# Substitutions in a nanobody against ribosomal protein bS6

The target was small ribosomal subunit protein bS6 from Chloroflexota.

Target sequence: MRSYELMMVISPELAEEEVSATVERVQRFISERGGEVTKLDHWGRRRLAYPIKRFTEGHYVLAQFRLDGSAVRELNRSLEVSEPVLRHLVVRTDEDEEE

Starting nanobody, numbered sequentially along the chain: EVQLVESGGGLVQPGGSLRLSCAASGFTLKRYGISWVRQAPGKGLEWIGRIYKGDYTDYNPSLKSLVTISRDNSKNTLYLQMNSLRAEDTATYYCARGEKSALADFLLDIESLAYWGQGTTVTVSS

Folding the sequences together gives this model.
């Protein structure tokens, strides 16, 4: 189990309820694989550095979670095919480990 | 205090290559998303690209084939490699950081950048 941070940029065409539903699917994905979402932060609509599918903004949602590394690879693949998710990025945050 | 210092600018011939450096102090570079931005004479700011925690990179699609962003965490230094330079690449080049660590500036527009270097000037001319 490692600590991670996920940022999702979600289609601005979605209503707030649909954004919440998208986020809930991610939470279930994580919990079903033995992980835990430790923080969830909705940033609202934000302007993008460049257009994605002609959208100039998106709904930003930040999640902090714990999950096994192999399940993170599955999560990334699931998000790549999730139509409402324009972009996402997962990074490991437990920087306190030896290096 | 957070500081960013660009270097490596200068005069280069068309078709040439140049590597710019951005030395960071006052924070650990690898924990932040850091952008390269440029401003040609008389023009507005143009976002070039960004490197994030975990070395994920994202580039302005119009510049993607010409530039590469990398970093050396042991030197707390960010790099911009530029190839096949043209006269229109003449500009002052800046590195810049957002307010928050990790993914806080993911894909956000230039207005999200809070800490800027002084810039290094690149002139592409015969």

All structures and binding outcomes here were predicted by computation, and none was measured.

## 1. Asp109 to Pro

In the binder's CDR3 loop, Asp109 formed a salt bridge and a backbone hydrogen bond with target Arg47 and touched target Ala49. Replacing it with proline had a large positive predicted effect, and this mutant became the reference, the design to beat and build on. Pro109 rested against target Arg47 without either polar bond. Its ring restricts the backbone, which may have held the loop in a shape suited to the target.

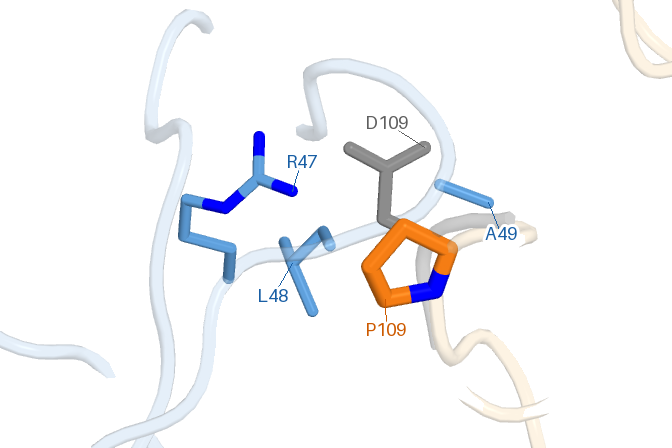
Asp109 to Pro beside target Arg47, Leu48 and Ala49, with the old side chain gray, the new one orange and target residues blue. In every panel, a dashed line is a polar contact in that particular model; only those that persist from model to model count as bonds in the text.

## 2. Lys30 to Arg

Lys30, in CDR1, had no stable target partner in the reference. The arginine mutant scored about level and was not kept. Arg30 formed a salt bridge with target Glu95, but exposed charge pairs often add little, because water competes for both partners.

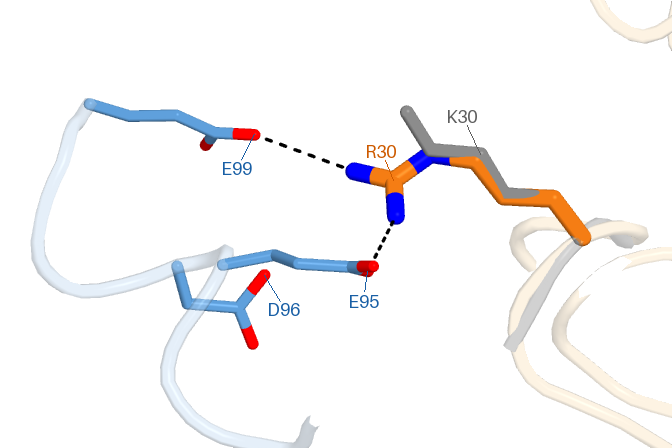
Lys30 to Arg near target Glu95, Asp96 and Glu99.

## 3. Lys30 to Arg and Ala104 to Lys

The same substitution at Lys30 was paired with lysine in place of CDR3 Ala104, which only grazed target Trp43. This mutant scored above the reference, and both substitutions were carried forward.

Lys104 formed a salt bridge with target Glu5 and lay against target Trp43 and Leu62. Arg30 brushed target Glu95 and Asp96, while binder Leu108 lost contact with target Arg46. Lysine's hydrocarbon stem and charged tip plausibly suited a hydrophobic patch beside an acid. Since Arg30 alone had been neutral, the gain probably depended on Lys104.

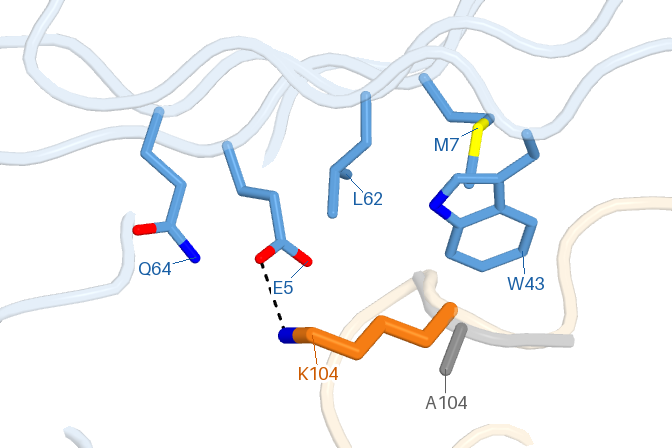
Ala104 to Lys among target Glu5, Trp43 and Leu62.

## 4. Lys53 to Arg and Pro109 to Asp

CDR2 Lys53 touched target Val91 and paired with target Asp96, while binder Pro109 lay against target Arg47 and Leu48. Substituting both had a strongly negative predicted effect. Arg53 added hydrogen bonds to the target backbone at Arg92 and Thr93, and Asp109 regained its bonds to target Arg47. These extra bonds may have been outweighed by the loss of proline's rigidity, though this mutant could not separate the substitutions.

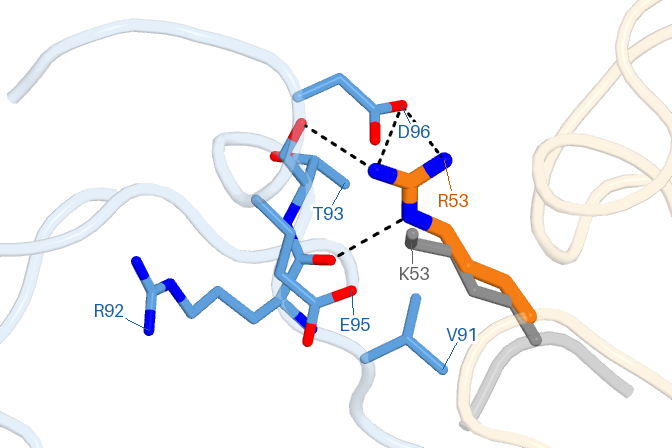
Lys53 to Arg beside target Val91, Arg92, Thr93 and Asp96.

## 5. Lys104 to Ala and Leu107 to Gly

In CDR3, Lys104 engaged target Glu5, Trp43 and Leu62, and Leu107 nestled against target Tyr50 and Arg87. With both trimmed, the mutant scored far below the reference. Gly107 preserved the backbone hydrogen bonds to target Ala49 and Tyr60, but the side-chain contacts at both positions essentially vanished. Lost packing, the missing salt bridge and glycine's flexibility could all have contributed.

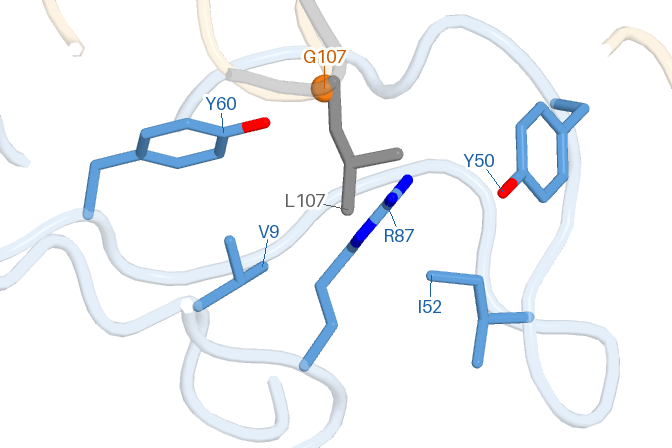
Leu107 to Gly among target Tyr50, Tyr60 and Arg87.

## 6. Lys53 to Arg

Binder Lys53, the partner of target Val91 and Asp96, was now changed to arginine alone. The predicted effect was neutral, so lysine stayed. Arg53 kept both contacts and added a hydrogen bond to the backbone of target Arg92, without evident benefit. This pointed to Asp109 as the liability in mutant 4.

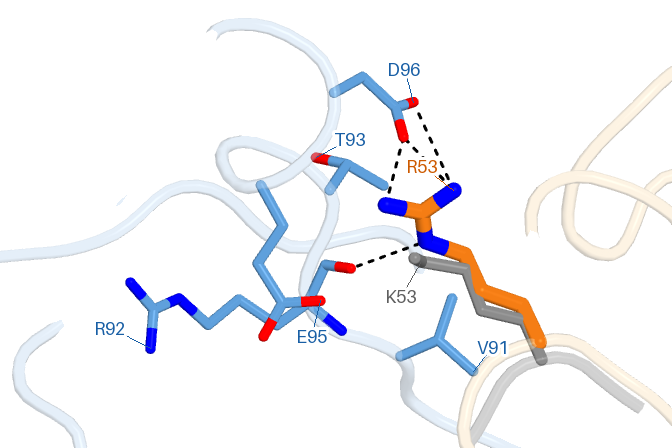
Lys53 to Arg with target Val91, Arg92 and Asp96.

## 7. Leu107 to Ile

Binder Leu107, whose side chain met target Tyr50 and Arg87, was replaced by its isomer. The mutant fell far below the reference and could not be placed reliably on the target. Isoleucine is similarly hydrophobic but branches closer to the backbone, so this site probably depended on leucine's particular shape.

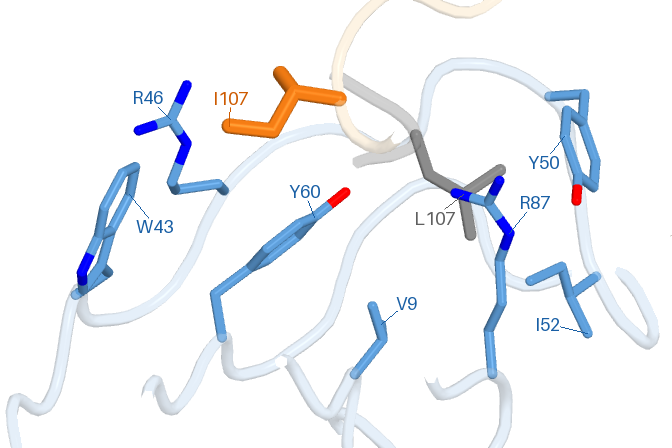
Leu107 to Ile among target Val9, Tyr50, Tyr60 and Arg87.

## 8. Lys53 to Ile

Isoleucine replaced binder Lys53, which touched target Val91 and formed a salt bridge with target Asp96. The mutant roughly matched the reference and was not adopted. Ile53 retained only the Val91 contact, while binder Arg30 gained a salt bridge with target Glu95. The charge at position 53 therefore seemed dispensable, or its loss was offset nearby.

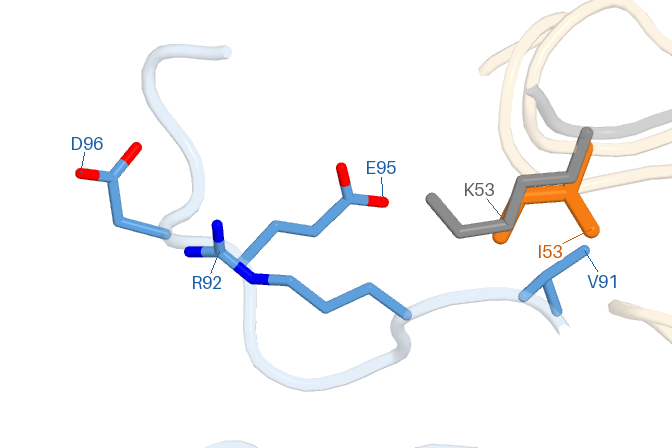
Lys53 to Ile near target Val91, Glu95 and Asp96.

## 9. Leu107 to Val

Valine took the place of binder Leu107 beside target Tyr50 and Arg87. The predicted effect was large and negative, and the binding geometry became uncertain. Valine branches early, as isoleucine does, and is also shorter, so it may have failed to fill the space that leucine occupied.

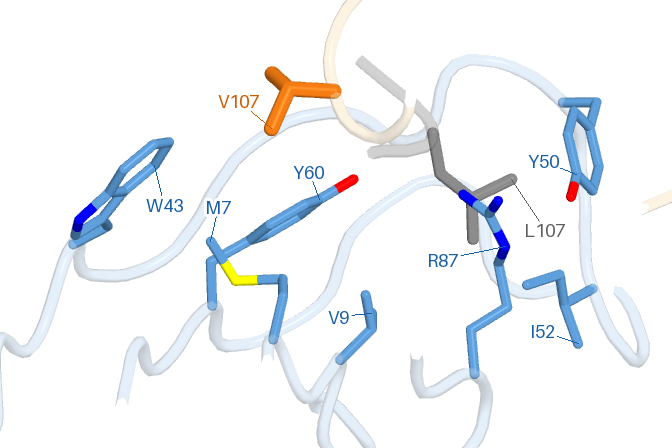
Leu107 to Val among target Val9, Tyr50, Tyr60 and Arg87.

## 10. Tyr52 to Ala

CDR2 Tyr52, which leaned on target Leu89, was cut back to alanine. This mutant scored far below the reference, with no dependable model of the complex. A methyl group covers much less surface than an aromatic ring, and the tyrosine had probably helped bury that hydrophobic part of the target strand.

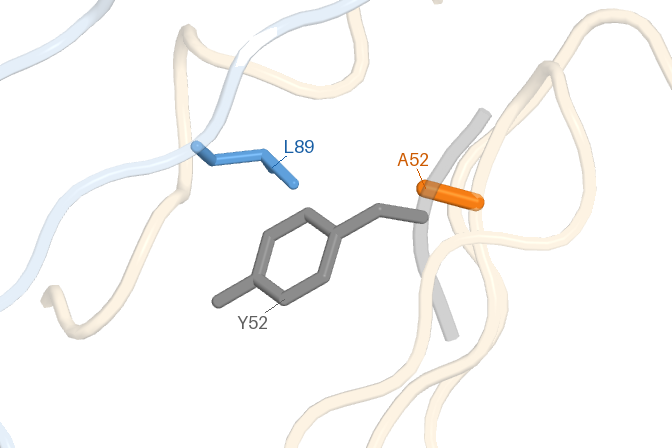
Tyr52 to Ala beside target Leu89.

## 11. Arg30 to Ile and Leu107 to Val

Binder Arg30 lightly touched target Glu95 and Asp96, whereas binder Leu107 sat against target Tyr50 and Arg87. Together, the substitutions had a strongly negative predicted effect and left the nanobody's placement unresolved. Val107 alone had done the same, so little could be inferred about Ile30.

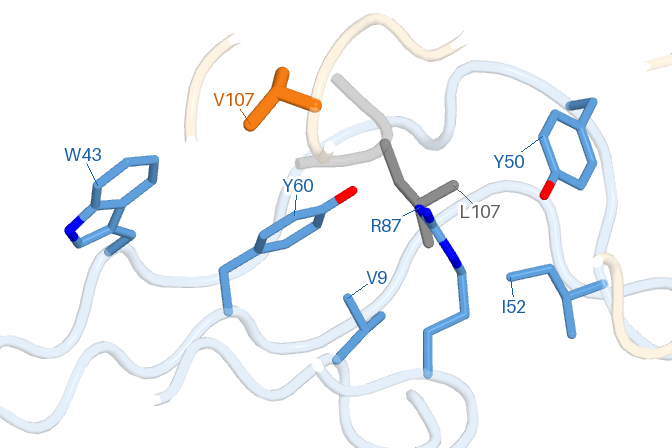
Leu107 to Val with target Tyr50, Ile52, Tyr60 and Arg87.

## 12. Pro109 to Asp

Binder Pro109, in contact with target Arg47 and Leu48, was returned to aspartate. The mutant scored far below the reference. Asp109 recovered its salt bridge and backbone hydrogen bond with target Arg47, and binder Leu108 again met target Arg46, although binder Lys53 lost target Val91. As in mutant 1, loop shape appeared to matter more than added polar bonds.

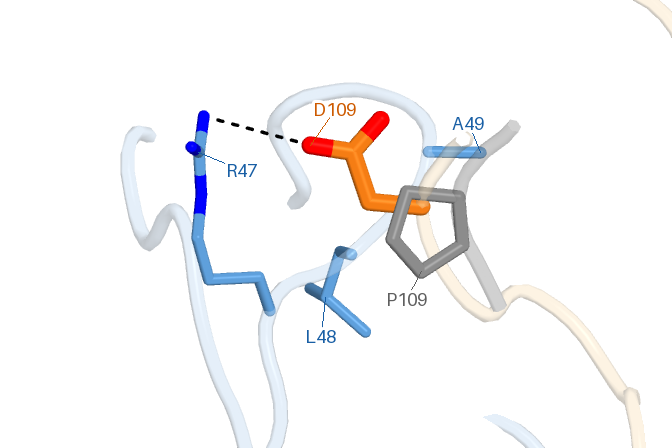
Pro109 to Asp beside target Arg47, Leu48 and Ala49.

## 13. Pro109 to Trp

Tryptophan was substituted for binder Pro109 next to target Arg47 and Leu48. A large negative predicted effect followed, and no trustworthy arrangement of the chains emerged. Tryptophan offers more hydrophobic surface, but it lacks proline's backbone constraint and may also have been too bulky.

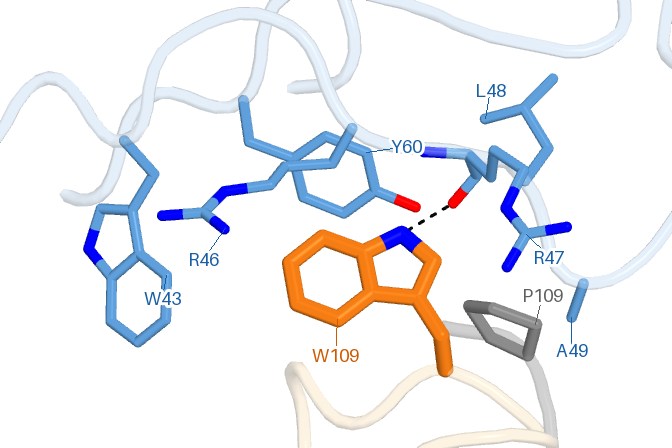
Pro109 to Trp near target Arg46, Arg47, Leu48 and Ala49.

## 14. Tyr52 to Asn and Asp58 to Tyr

In CDR2, Tyr52 covered target Leu89, and Asp58 touched and hydrogen-bonded to target Tyr50. The double mutant landed far below the reference, with its contacts too uncertain to interpret. Losing the ring at position 52 could explain this, as with alanine, but the role of Tyr58 was not isolated.

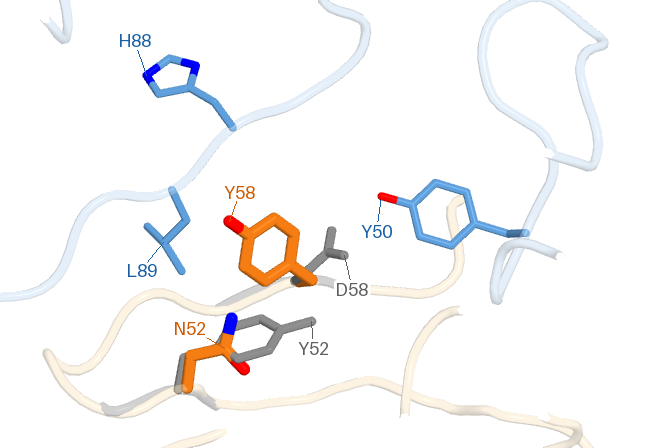
Tyr52 to Asn and Asp58 to Tyr, laid onto the reference pose, with target Tyr50, His88 and Leu89.

## 15. Tyr56 to Phe and Leu108 to Trp

CDR2 Tyr56 contacted target Leu89, and CDR3 Leu108 contacted target Tyr60. The predicted effect of changing both was strongly negative. The nanobody shifted, bringing Phe56 against target Val72, Asn76 and Val90 and leaving Trp108 without a consistent partner. Binder Asp58 traded its hydrogen bond to target Tyr50 for a salt bridge with target Arg87. Either the added bulk or the lost hydroxyl might have prompted the move.

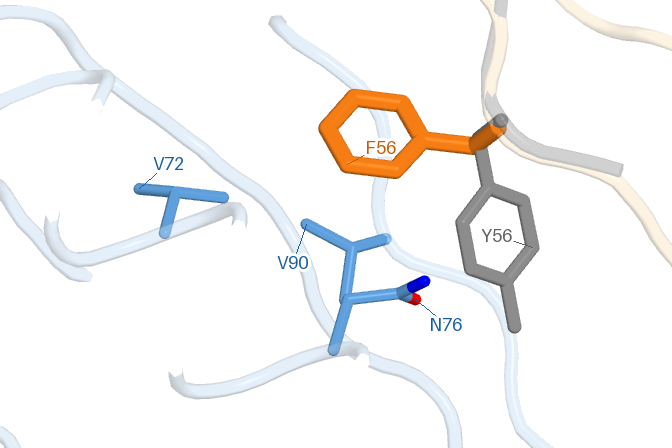
Tyr56 to Phe, with the old binder laid onto the new pose, near target Val72, Asn76 and Val90.

## 16. Phe106 to Leu

CDR3 Phe106 sat among target Met7, Val9, Arg87, His88 and Leu89, with its backbone hydrogen-bonded to target Tyr60. Leucine here put the mutant far below the reference, without a well-defined binding mode. The smaller, nonplanar side chain probably could not span these target strands as the ring had.

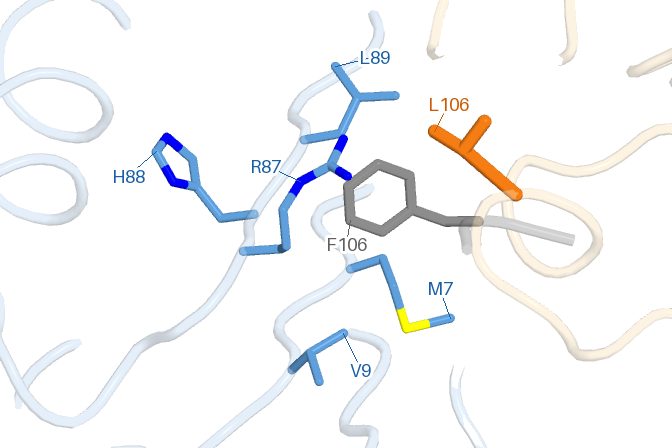
Phe106 to Leu among target Met7, Val9, Arg87, His88 and Leu89.

## 17. Ala102 to Asn

CDR3 Ala102 made only glancing contact with target Glu5 and Val91. Asparagine had a positive predicted effect, and this mutant became the reference. Asn102 merely skimmed target Glu5, Thr93 and Asp96. An amide may have suited those polar surroundings, but the contacts did not explain the gain.

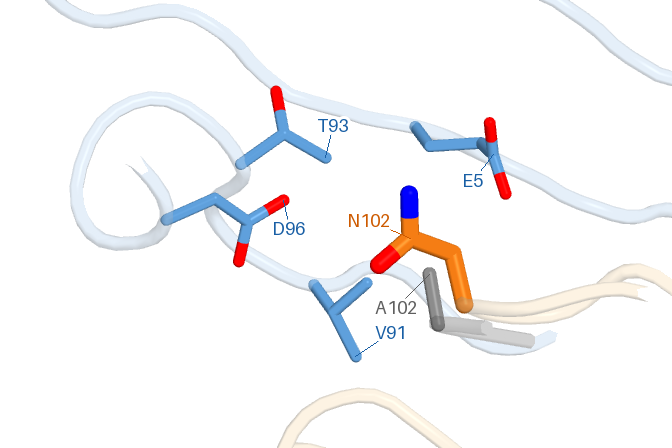
Ala102 to Asn near target Glu5, Val91, Thr93 and Asp96.

## 18. Leu103 to Tyr and Phe106 to His

CDR3 Leu103 lay across target Glu5, Leu6, Met7, Leu89 and Val91, adjoining the patch under binder Phe106. The double mutant scored far below the reference, and its position on the target was doubtful. Tyrosine may have crowded the first site, or histidine may have been too polar for the second; their effects were not separated.

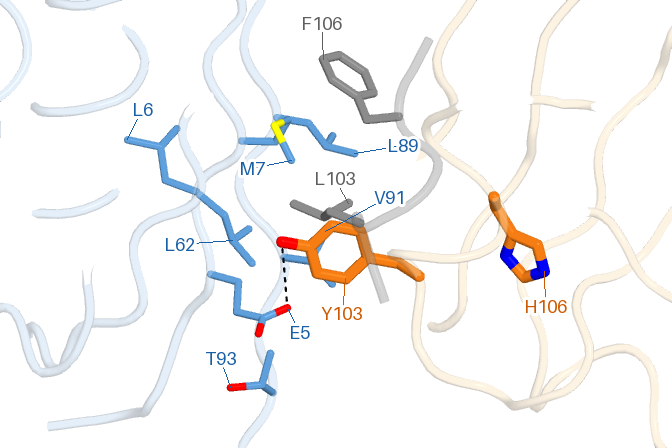
Leu103 to Tyr and Phe106 to His with target Glu5, Met7, Leu89 and Val91.

## 19. Phe106 to Ile

Isoleucine replaced binder Phe106 over target Met7, Val9 and Arg87 through Leu89. The predicted effect was negative by a wide margin, and the complex could not be modelled with confidence. Together with the leucine mutant, this suggested that hydrophobicity without a broad, flat ring was insufficient.

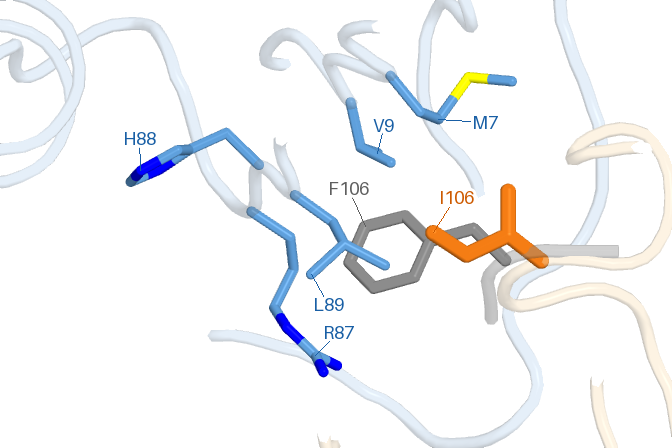
Phe106 to Ile among target Met7, Val9, Arg87, His88 and Leu89.

## The resulting design and what the predictions favored

Mutant 17 was the best overall and scored far above the start. It carried Lys30 to Arg, Ala102 to Asn, Ala104 to Lys and Asp109 to Pro, and its interface was predicted with confidence.

Final sequence: EVQLVESGGGLVQPGGSLRLSCAASGFTLRRYGISWVRQAPGKGLEWIGRIYKGDYTDYNPSLKSLVTISRDNSKNTLYLQMNSLRAEDTATYYCARGEKSNLKDFLLPIESLAYWGQGTTVTVSS

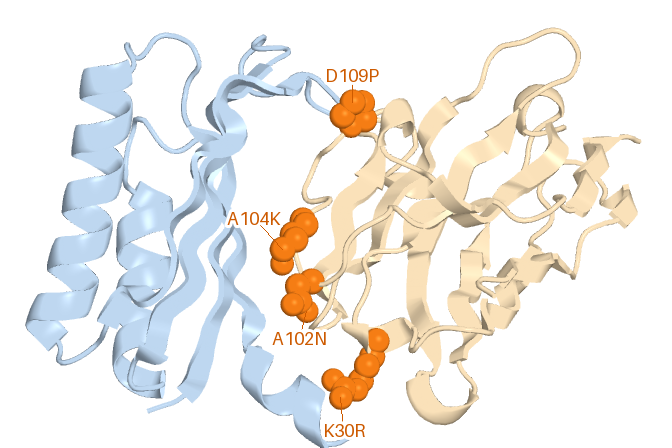
The final complex, with the target pale blue, the binder pale orange and side chains that differ from the start as orange spheres.

The predictions favored a closely fitted hydrophobic CDR3, with Leu103 and the ring of Phe106 over target Met7 and Leu89, Leu107 against target Tyr50 and Arg87, and a rigid Pro109 beside target Arg47. In CDR2, they favored keeping aromatic Tyr52 on target Leu89.

Around this core, they preferred a long, positive side chain at binder position 104, reaching target Glu5, and a small polar one at 102. Binder position 53 accepted lysine, arginine or isoleucine, and position 30 either lysine or arginine. The predictions argued against shortening or rebranching Leu107, removing the rings at 52 and 106, and giving up Pro109 for bulk or a salt bridge.